Biochemist: A tyrosine sits on a helix in the middle of this site. What is the target, and what binder faces it?

Structural biologist: The target is a DUF4219 domain-containing protein from Pentapetalae, and the binder is a helical minibinder of 69 residues. Every structure, gain, loss and tie here is computed rather than measured.

Biochemist: The target sequence is: MSSLAKQISVLIFSGQNYDYWAIKMKTYFQSQKLWEIVEEGVTLPEDSSTSSSAEKGKLENKKAKDSEALYYIQTAVADHIFPRISVATSAKEAWSILQGI

The starting binder, our first baseline, is: MSKKELRKKKIKLERLQSNVSFHKKLLRELKAAPPSPENEEEIRRVKMFIRIFEREIAKVKREIAAAEQ

How does a mutant with tryptophan in place of the binder's Arg15 compare with it?

Structural biologist: It falls far short in predicted affinity, with no reliable binding pose. Arginine hydrogen-bonds to the target's Val42 backbone, pairs with Asp66 and lies against Leu44, Thr89 and Ser90. A bulky, uncharged ring probably cannot do all that.

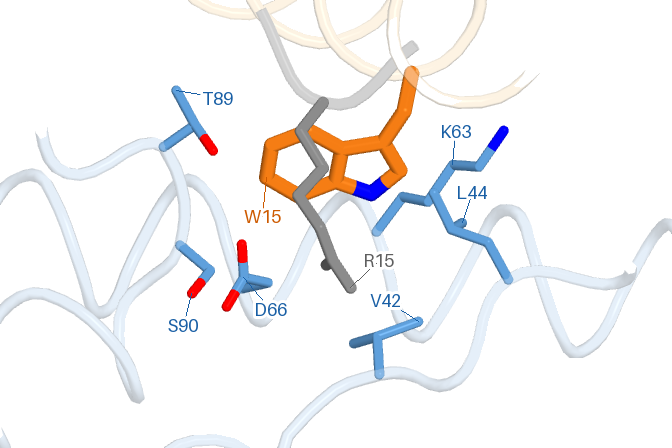
Tryptophan in place of Arg15 near the target's Val42, Leu44 and Asp66, with the old side chain gray, the new one orange and target residues blue. Here and below, any dashes link polar atoms that lie close in one sampled model; some don't hold up in repeat predictions, and the text doesn't count them.

Biochemist: Is binding impaired by leucine in place of Phe22, arginine in place of Glu42 and leucine in place of Arg45?

Structural biologist: Yes, severely in the prediction, and the pose becomes uncertain. In the baseline, Phe22 and Glu42 engage the target's central tyrosine, Tyr71, while Arg45 pairs with its Asp79. No single swap can be blamed.

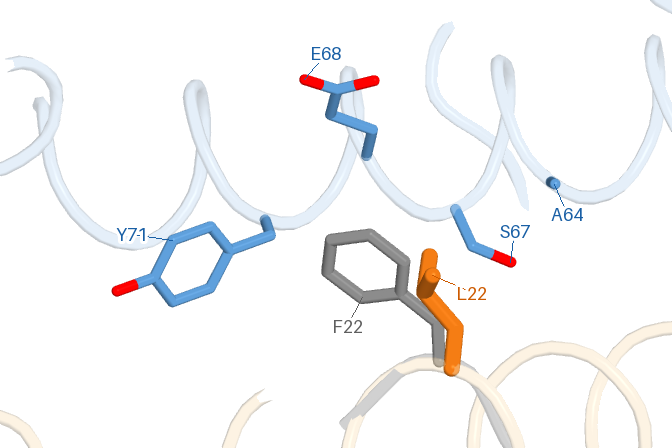
Leucine in place of Phe22, overlaid on the baseline pose near the target's Ser67, Glu68 and Tyr71.

Biochemist: Does threonine in place of Glu38 make a weaker binder?

Structural biologist: No, predicted binding is about unchanged. Threonine gives up a contact with the target's Lys6, which seems dispensable.

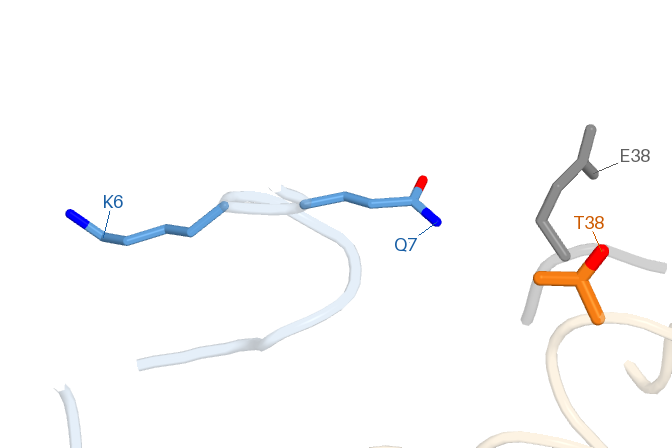
Threonine in place of Glu38, near the target's Lys6 and Gln7.

Biochemist: How does methionine in place of Ile52 compare?

Structural biologist: It is predicted to outperform the baseline and is carried forward. This second-helix position keeps touching the target's Phe82 and adds Ser86, probably because methionine is longer and more flexible.

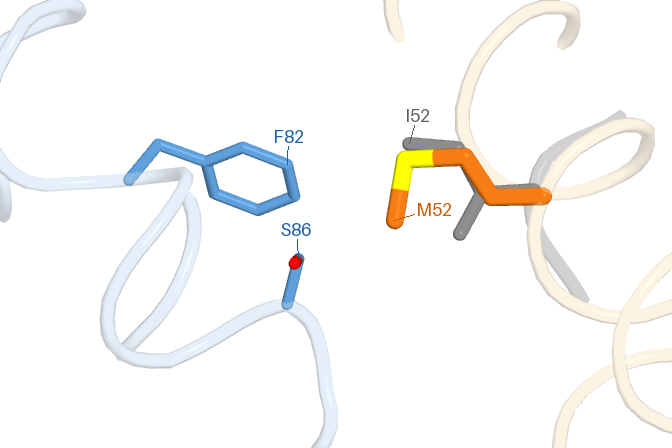
Methionine in place of Ile52, beside the target's Phe82 and Ser86.

Biochemist: Is binding impaired by lysine in place of Phe22?

Structural biologist: Yes, heavily in the model, which finds no dependable pose. The ring rests on the target's Ser67, Glu68 and Tyr71, and a charged chain presumably cannot replace that flat surface, even with a glutamate nearby.

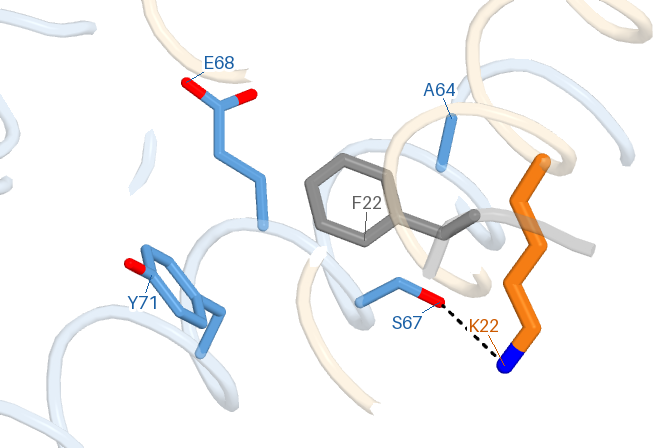
Lysine in place of Phe22, near the target's Ser67, Glu68 and Tyr71.

Biochemist: Do glutamate in place of Phe22, serine in place of Phe49 and isoleucine in place of Phe53 weaken it?

Structural biologist: Yes, it is predicted to be far weaker, with no settled pose. Phe49 covers the target's Tyr71, Gln74 and Phe82, whereas Phe53 only grazes the surface. Removing the rings together likely strips away packing, though their shares are unknown.

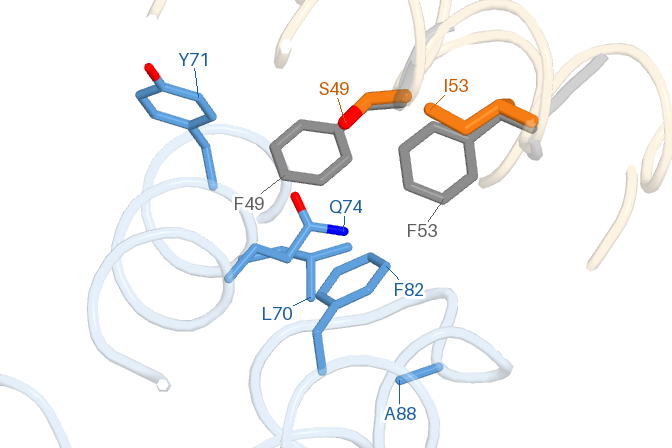
Serine in place of Phe49 and isoleucine in place of Phe53, overlaid on the baseline pose near the target's Tyr71, Gln74 and Phe82.

Biochemist: How does a mutant fare with histidine in place of Arg7, tryptophan in place of Ile11 and leucine in place of Asn19?

Structural biologist: Far below the baseline in the prediction, without a trustworthy pose. Arg7 touches the target's Glu46, and Ile11 its Leu44. Asn19 hydrogen-bonds to its Ser67 and Thr89 backbone, which leucine's side chain cannot do. Tryptophan might also crowd the interface.

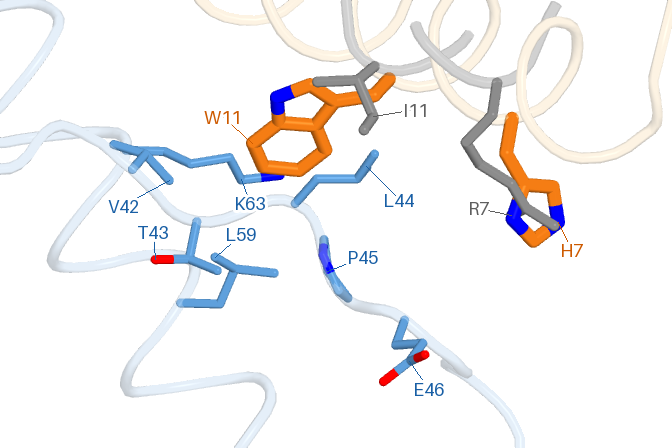
Histidine in place of Arg7 and tryptophan in place of Ile11, near the target's Leu44, Pro45 and Glu46.

Biochemist: Is binding impaired by lysine in place of Arg15?

Structural biologist: Yes, predicted binding drops sharply and the pose is again doubtful. Charge alone appears insufficient. Arginine's longer, flat-tipped side chain probably suits both bonding to the target's Val42 backbone and lying against Leu44 and Thr89.

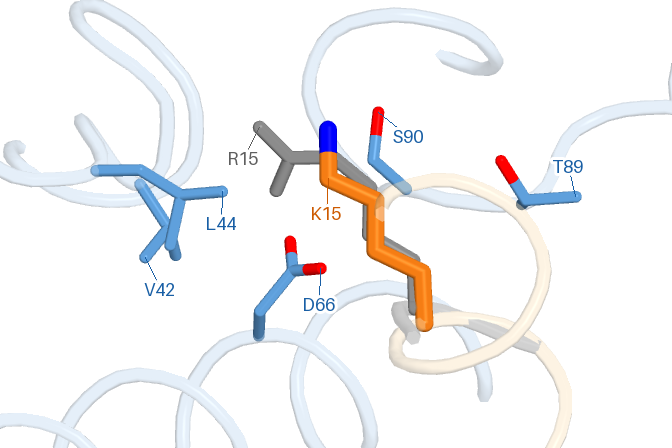
Lysine in place of Arg15, near the target's Val42, Leu44, Asp66 and Thr89.

Biochemist: Does histidine in place of Arg7, on its own, weaken it?

Structural biologist: No, modelled binding holds, and histidine still touches the target's Glu46. That points to position 11, position 19 or the combination for the earlier loss.

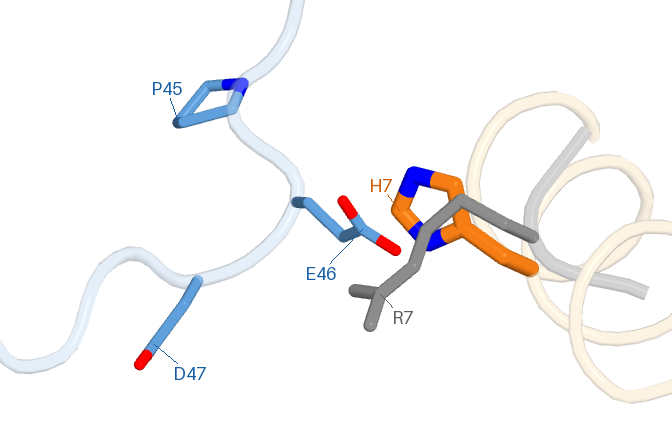
Histidine in place of Arg7, beside the target's Pro45, Glu46 and Asp47.

Biochemist: How does methionine in place of Glu56 compare?

Structural biologist: It beats the baseline in predicted affinity and joins Met52 in the new one. Glutamate has no lasting target contact, while methionine settles against the target's Val87, plausibly extending the hydrophobic interface.

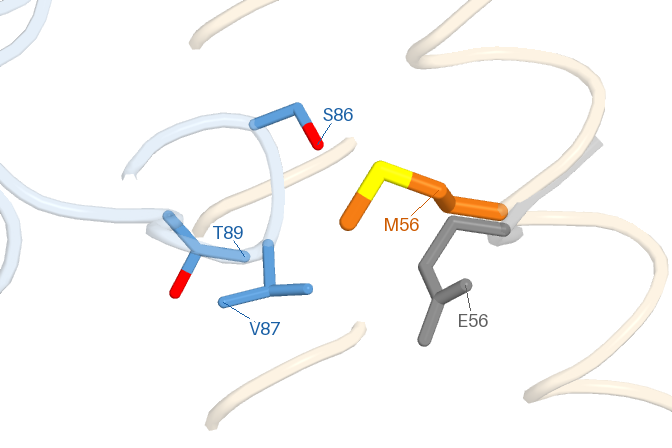
Methionine in place of Glu56, near the target's Ser86, Val87 and Thr89.

Biochemist: Is binding impaired by aspartate in place of Glu38, histidine in place of Phe49 and tyrosine in place of Phe53?

Structural biologist: Not at all; it is predicted to improve, and all three swaps are kept. His49 retains ring contacts with the target's Tyr71, Gln74 and Phe82, and both it and Tyr53 now hydrogen-bond to Gln74. Asp38 makes no stable contact, and the binder's Arg15 regains its salt bridge to the target's Asp66. Polar rings may suit the glutamine's amide, but no swap is isolated.

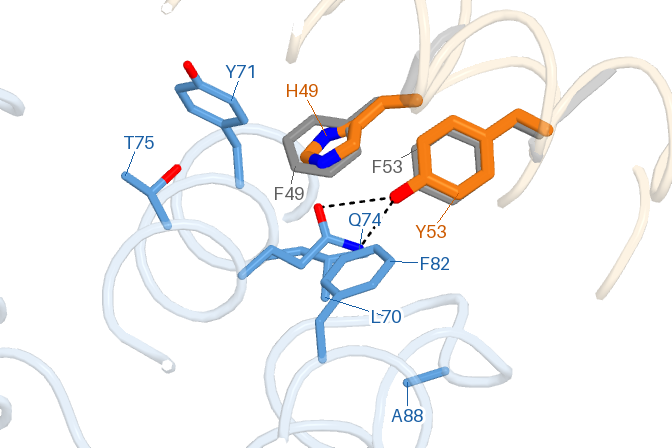
Histidine in place of Phe49 and tyrosine in place of Phe53, near the target's Tyr71, Gln74 and Phe82.

Biochemist: Do aspartate in place of Glu42, arginine in place of Met48 and glutamine in place of His49 weaken it?

Structural biologist: Yes, greatly in the model. Asp42 touches the target's Met1 instead of bonding to Tyr71, Arg48 leaves Phe82, and Gln49 only brushes Gln74 and Phe82. The binder's Val46 and Met52 also lose packing, suggesting that the second helix loosens.

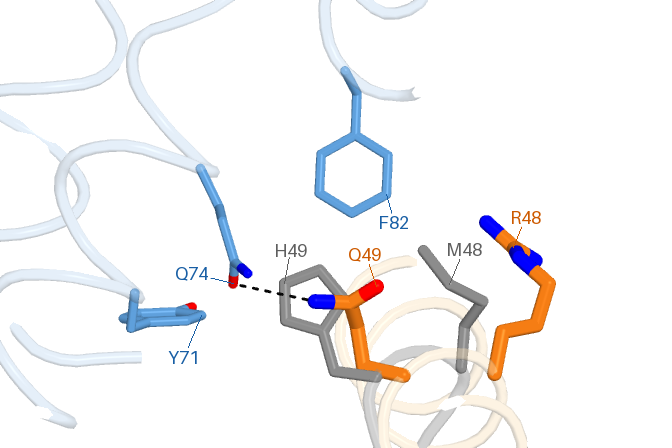
Arginine in place of Met48 and glutamine in place of His49, near the target's Tyr71, Gln74 and Phe82.

Biochemist: How does lysine in place of Arg55 compare?

Structural biologist: It matches the baseline closely in the prediction. Neither side chain holds a target contact. The binder's His49 loses its hydrogen bond to the target's Gln74, at no evident cost.

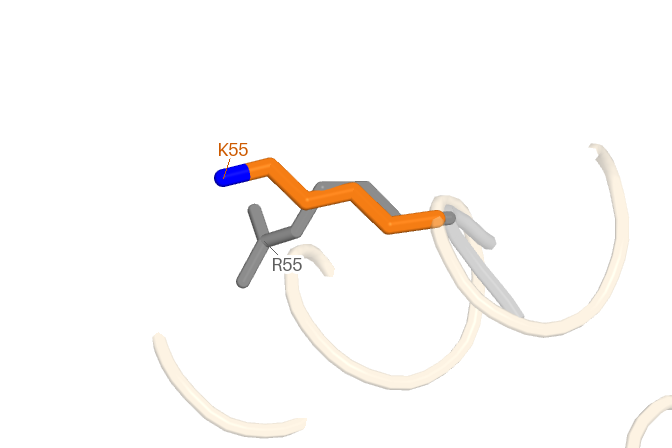
Lysine in place of Arg55, with no target residue close enough to draw.

Biochemist: Is binding impaired by glutamine in place of Ser18?

Structural biologist: No, it is expected to be preserved. Glutamine still hydrogen-bonds to the target's Ser67, and leans on Lys63 instead of bonding to its backbone. Elsewhere, the binder's Arg15 loses its salt bridge and its Asp38 gains one.

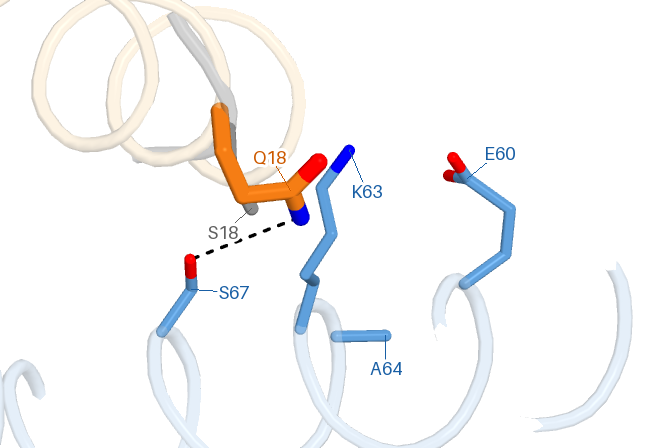
Glutamine in place of Ser18, beside the target's Lys63 and Ser67.

Biochemist: Does lysine in place of Arg45 weaken it?

Structural biologist: No, computed binding stays level. Arginine now only skims the target's Tyr71 and Thr75. Lysine pairs with its Asp79, but the binder's His49 loses its hydrogen bond, and there is no net gain.

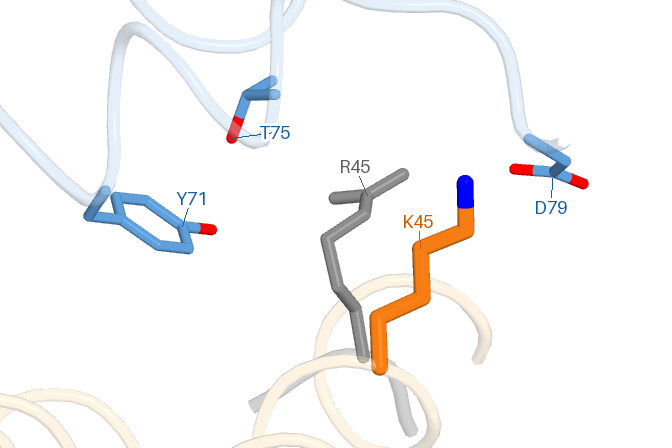
Lysine in place of Arg45, near the target's Tyr71, Thr75 and Asp79.

Biochemist: How does a mutant compare with leucine in place of Phe22, tyrosine in place of Ser36 and leucine in place of Val46?

Structural biologist: It falls far short in the prediction, with no credible pose. Ser36 is a loop residue without a steady partner, while Phe22 and Val46 both press on the target's Tyr71. Losing Phe22's ring is a plausible cause, although leucine there never appears alone.

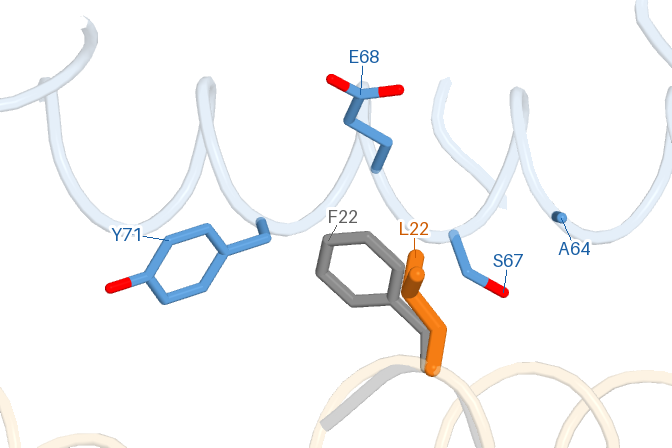
Leucine in place of Phe22, overlaid on the baseline pose beside the target's Ser67, Glu68 and Tyr71.

Biochemist: Is binding impaired by tyrosine in place of His49?

Structural biologist: Yes, it is predicted to be weaker. Tyrosine still touches the target's Tyr71, Gln74 and Phe82 but drops the hydrogen bond to Gln74, and the binder's Met48 comes off Phe82. Other mutants lose that bond harmlessly, so the extra bulk may matter more.

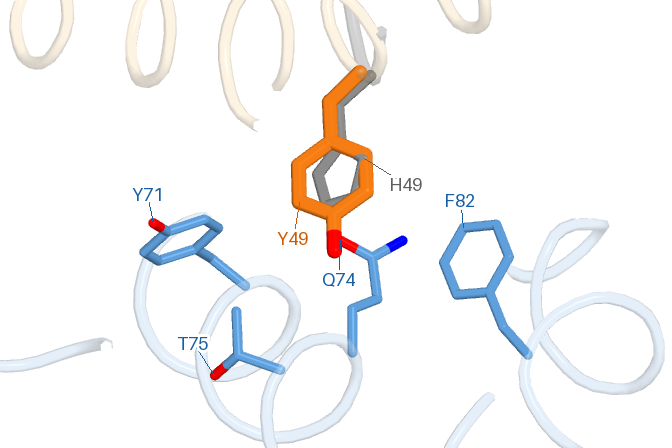
Tyrosine in place of His49, among the target's Tyr71, Gln74, Thr75 and Phe82.

Biochemist: Do proline in place of Arg7, isoleucine in place of Leu16 and asparagine in place of Asp38 weaken it?

Structural biologist: No, predicted binding is much the same. Proline gives up arginine's hydrogen bonds to the target's Leu44 to Glu46 backbone but still touches Glu46. Ile16 stays on the target's Thr89, and position 38 remains unengaged. The binder's Met56 slips off the target's Val87, among other losses, and the contacts don't explain the tie.

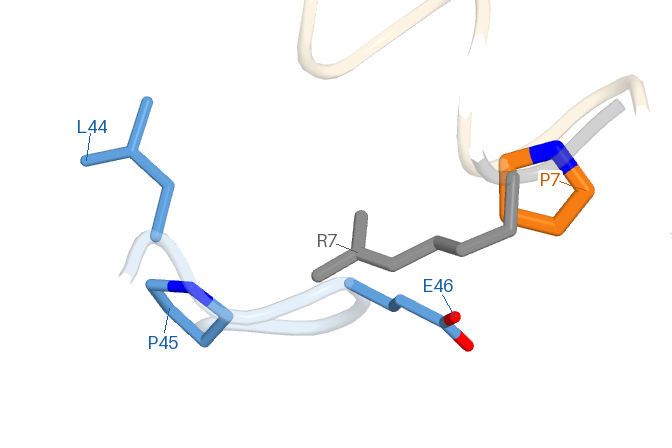
Proline in place of Arg7, beside the target's Leu44, Pro45 and Glu46.

Biochemist: Which design is best overall?

Structural biologist: The baseline carrying Asp38, His49, Met52, Tyr53 and Met56. It is predicted to bind far better than the start, with a confidently modelled interface.

Its sequence is: MSKKELRKKKIKLERLQSNVSFHKKLLRELKAAPPSPDNEEEIRRVKMHIRMYERMIAKVKREIAAAEQ

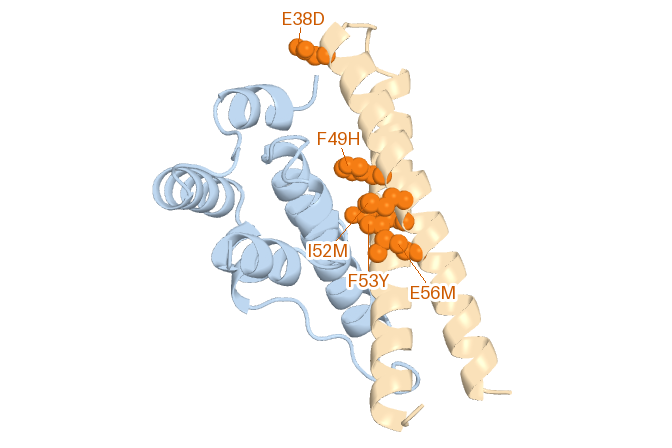
The final complex, with the target pale blue, the binder pale orange and the side chains that differ from the start as orange spheres.

Biochemist: What does this target want from a binder?

Structural biologist: On the binder's first helix, the predictions favor arginine at 15, reaching the target's Val42 backbone, and phenylalanine at 22, against its Tyr71. Keeping the binder's Ile11 and Asn19 looks prudent, though neither is changed alone.

On the second helix, they favor methionines at 52 and 56, facing the target's Phe82, Ser86 and Val87. They also favor histidine at 49 together with tyrosine at 53, around its Gln74, with Glu42 and Met48 retained on less certain evidence.

Binder positions 7, 16, 18, 38, 45 and 55 look tolerant of the swaps tried. The predictions argue against lysine or tryptophan at 15, lysine at 22, tyrosine at 49, and combinations that remove the ring at 22 or 49.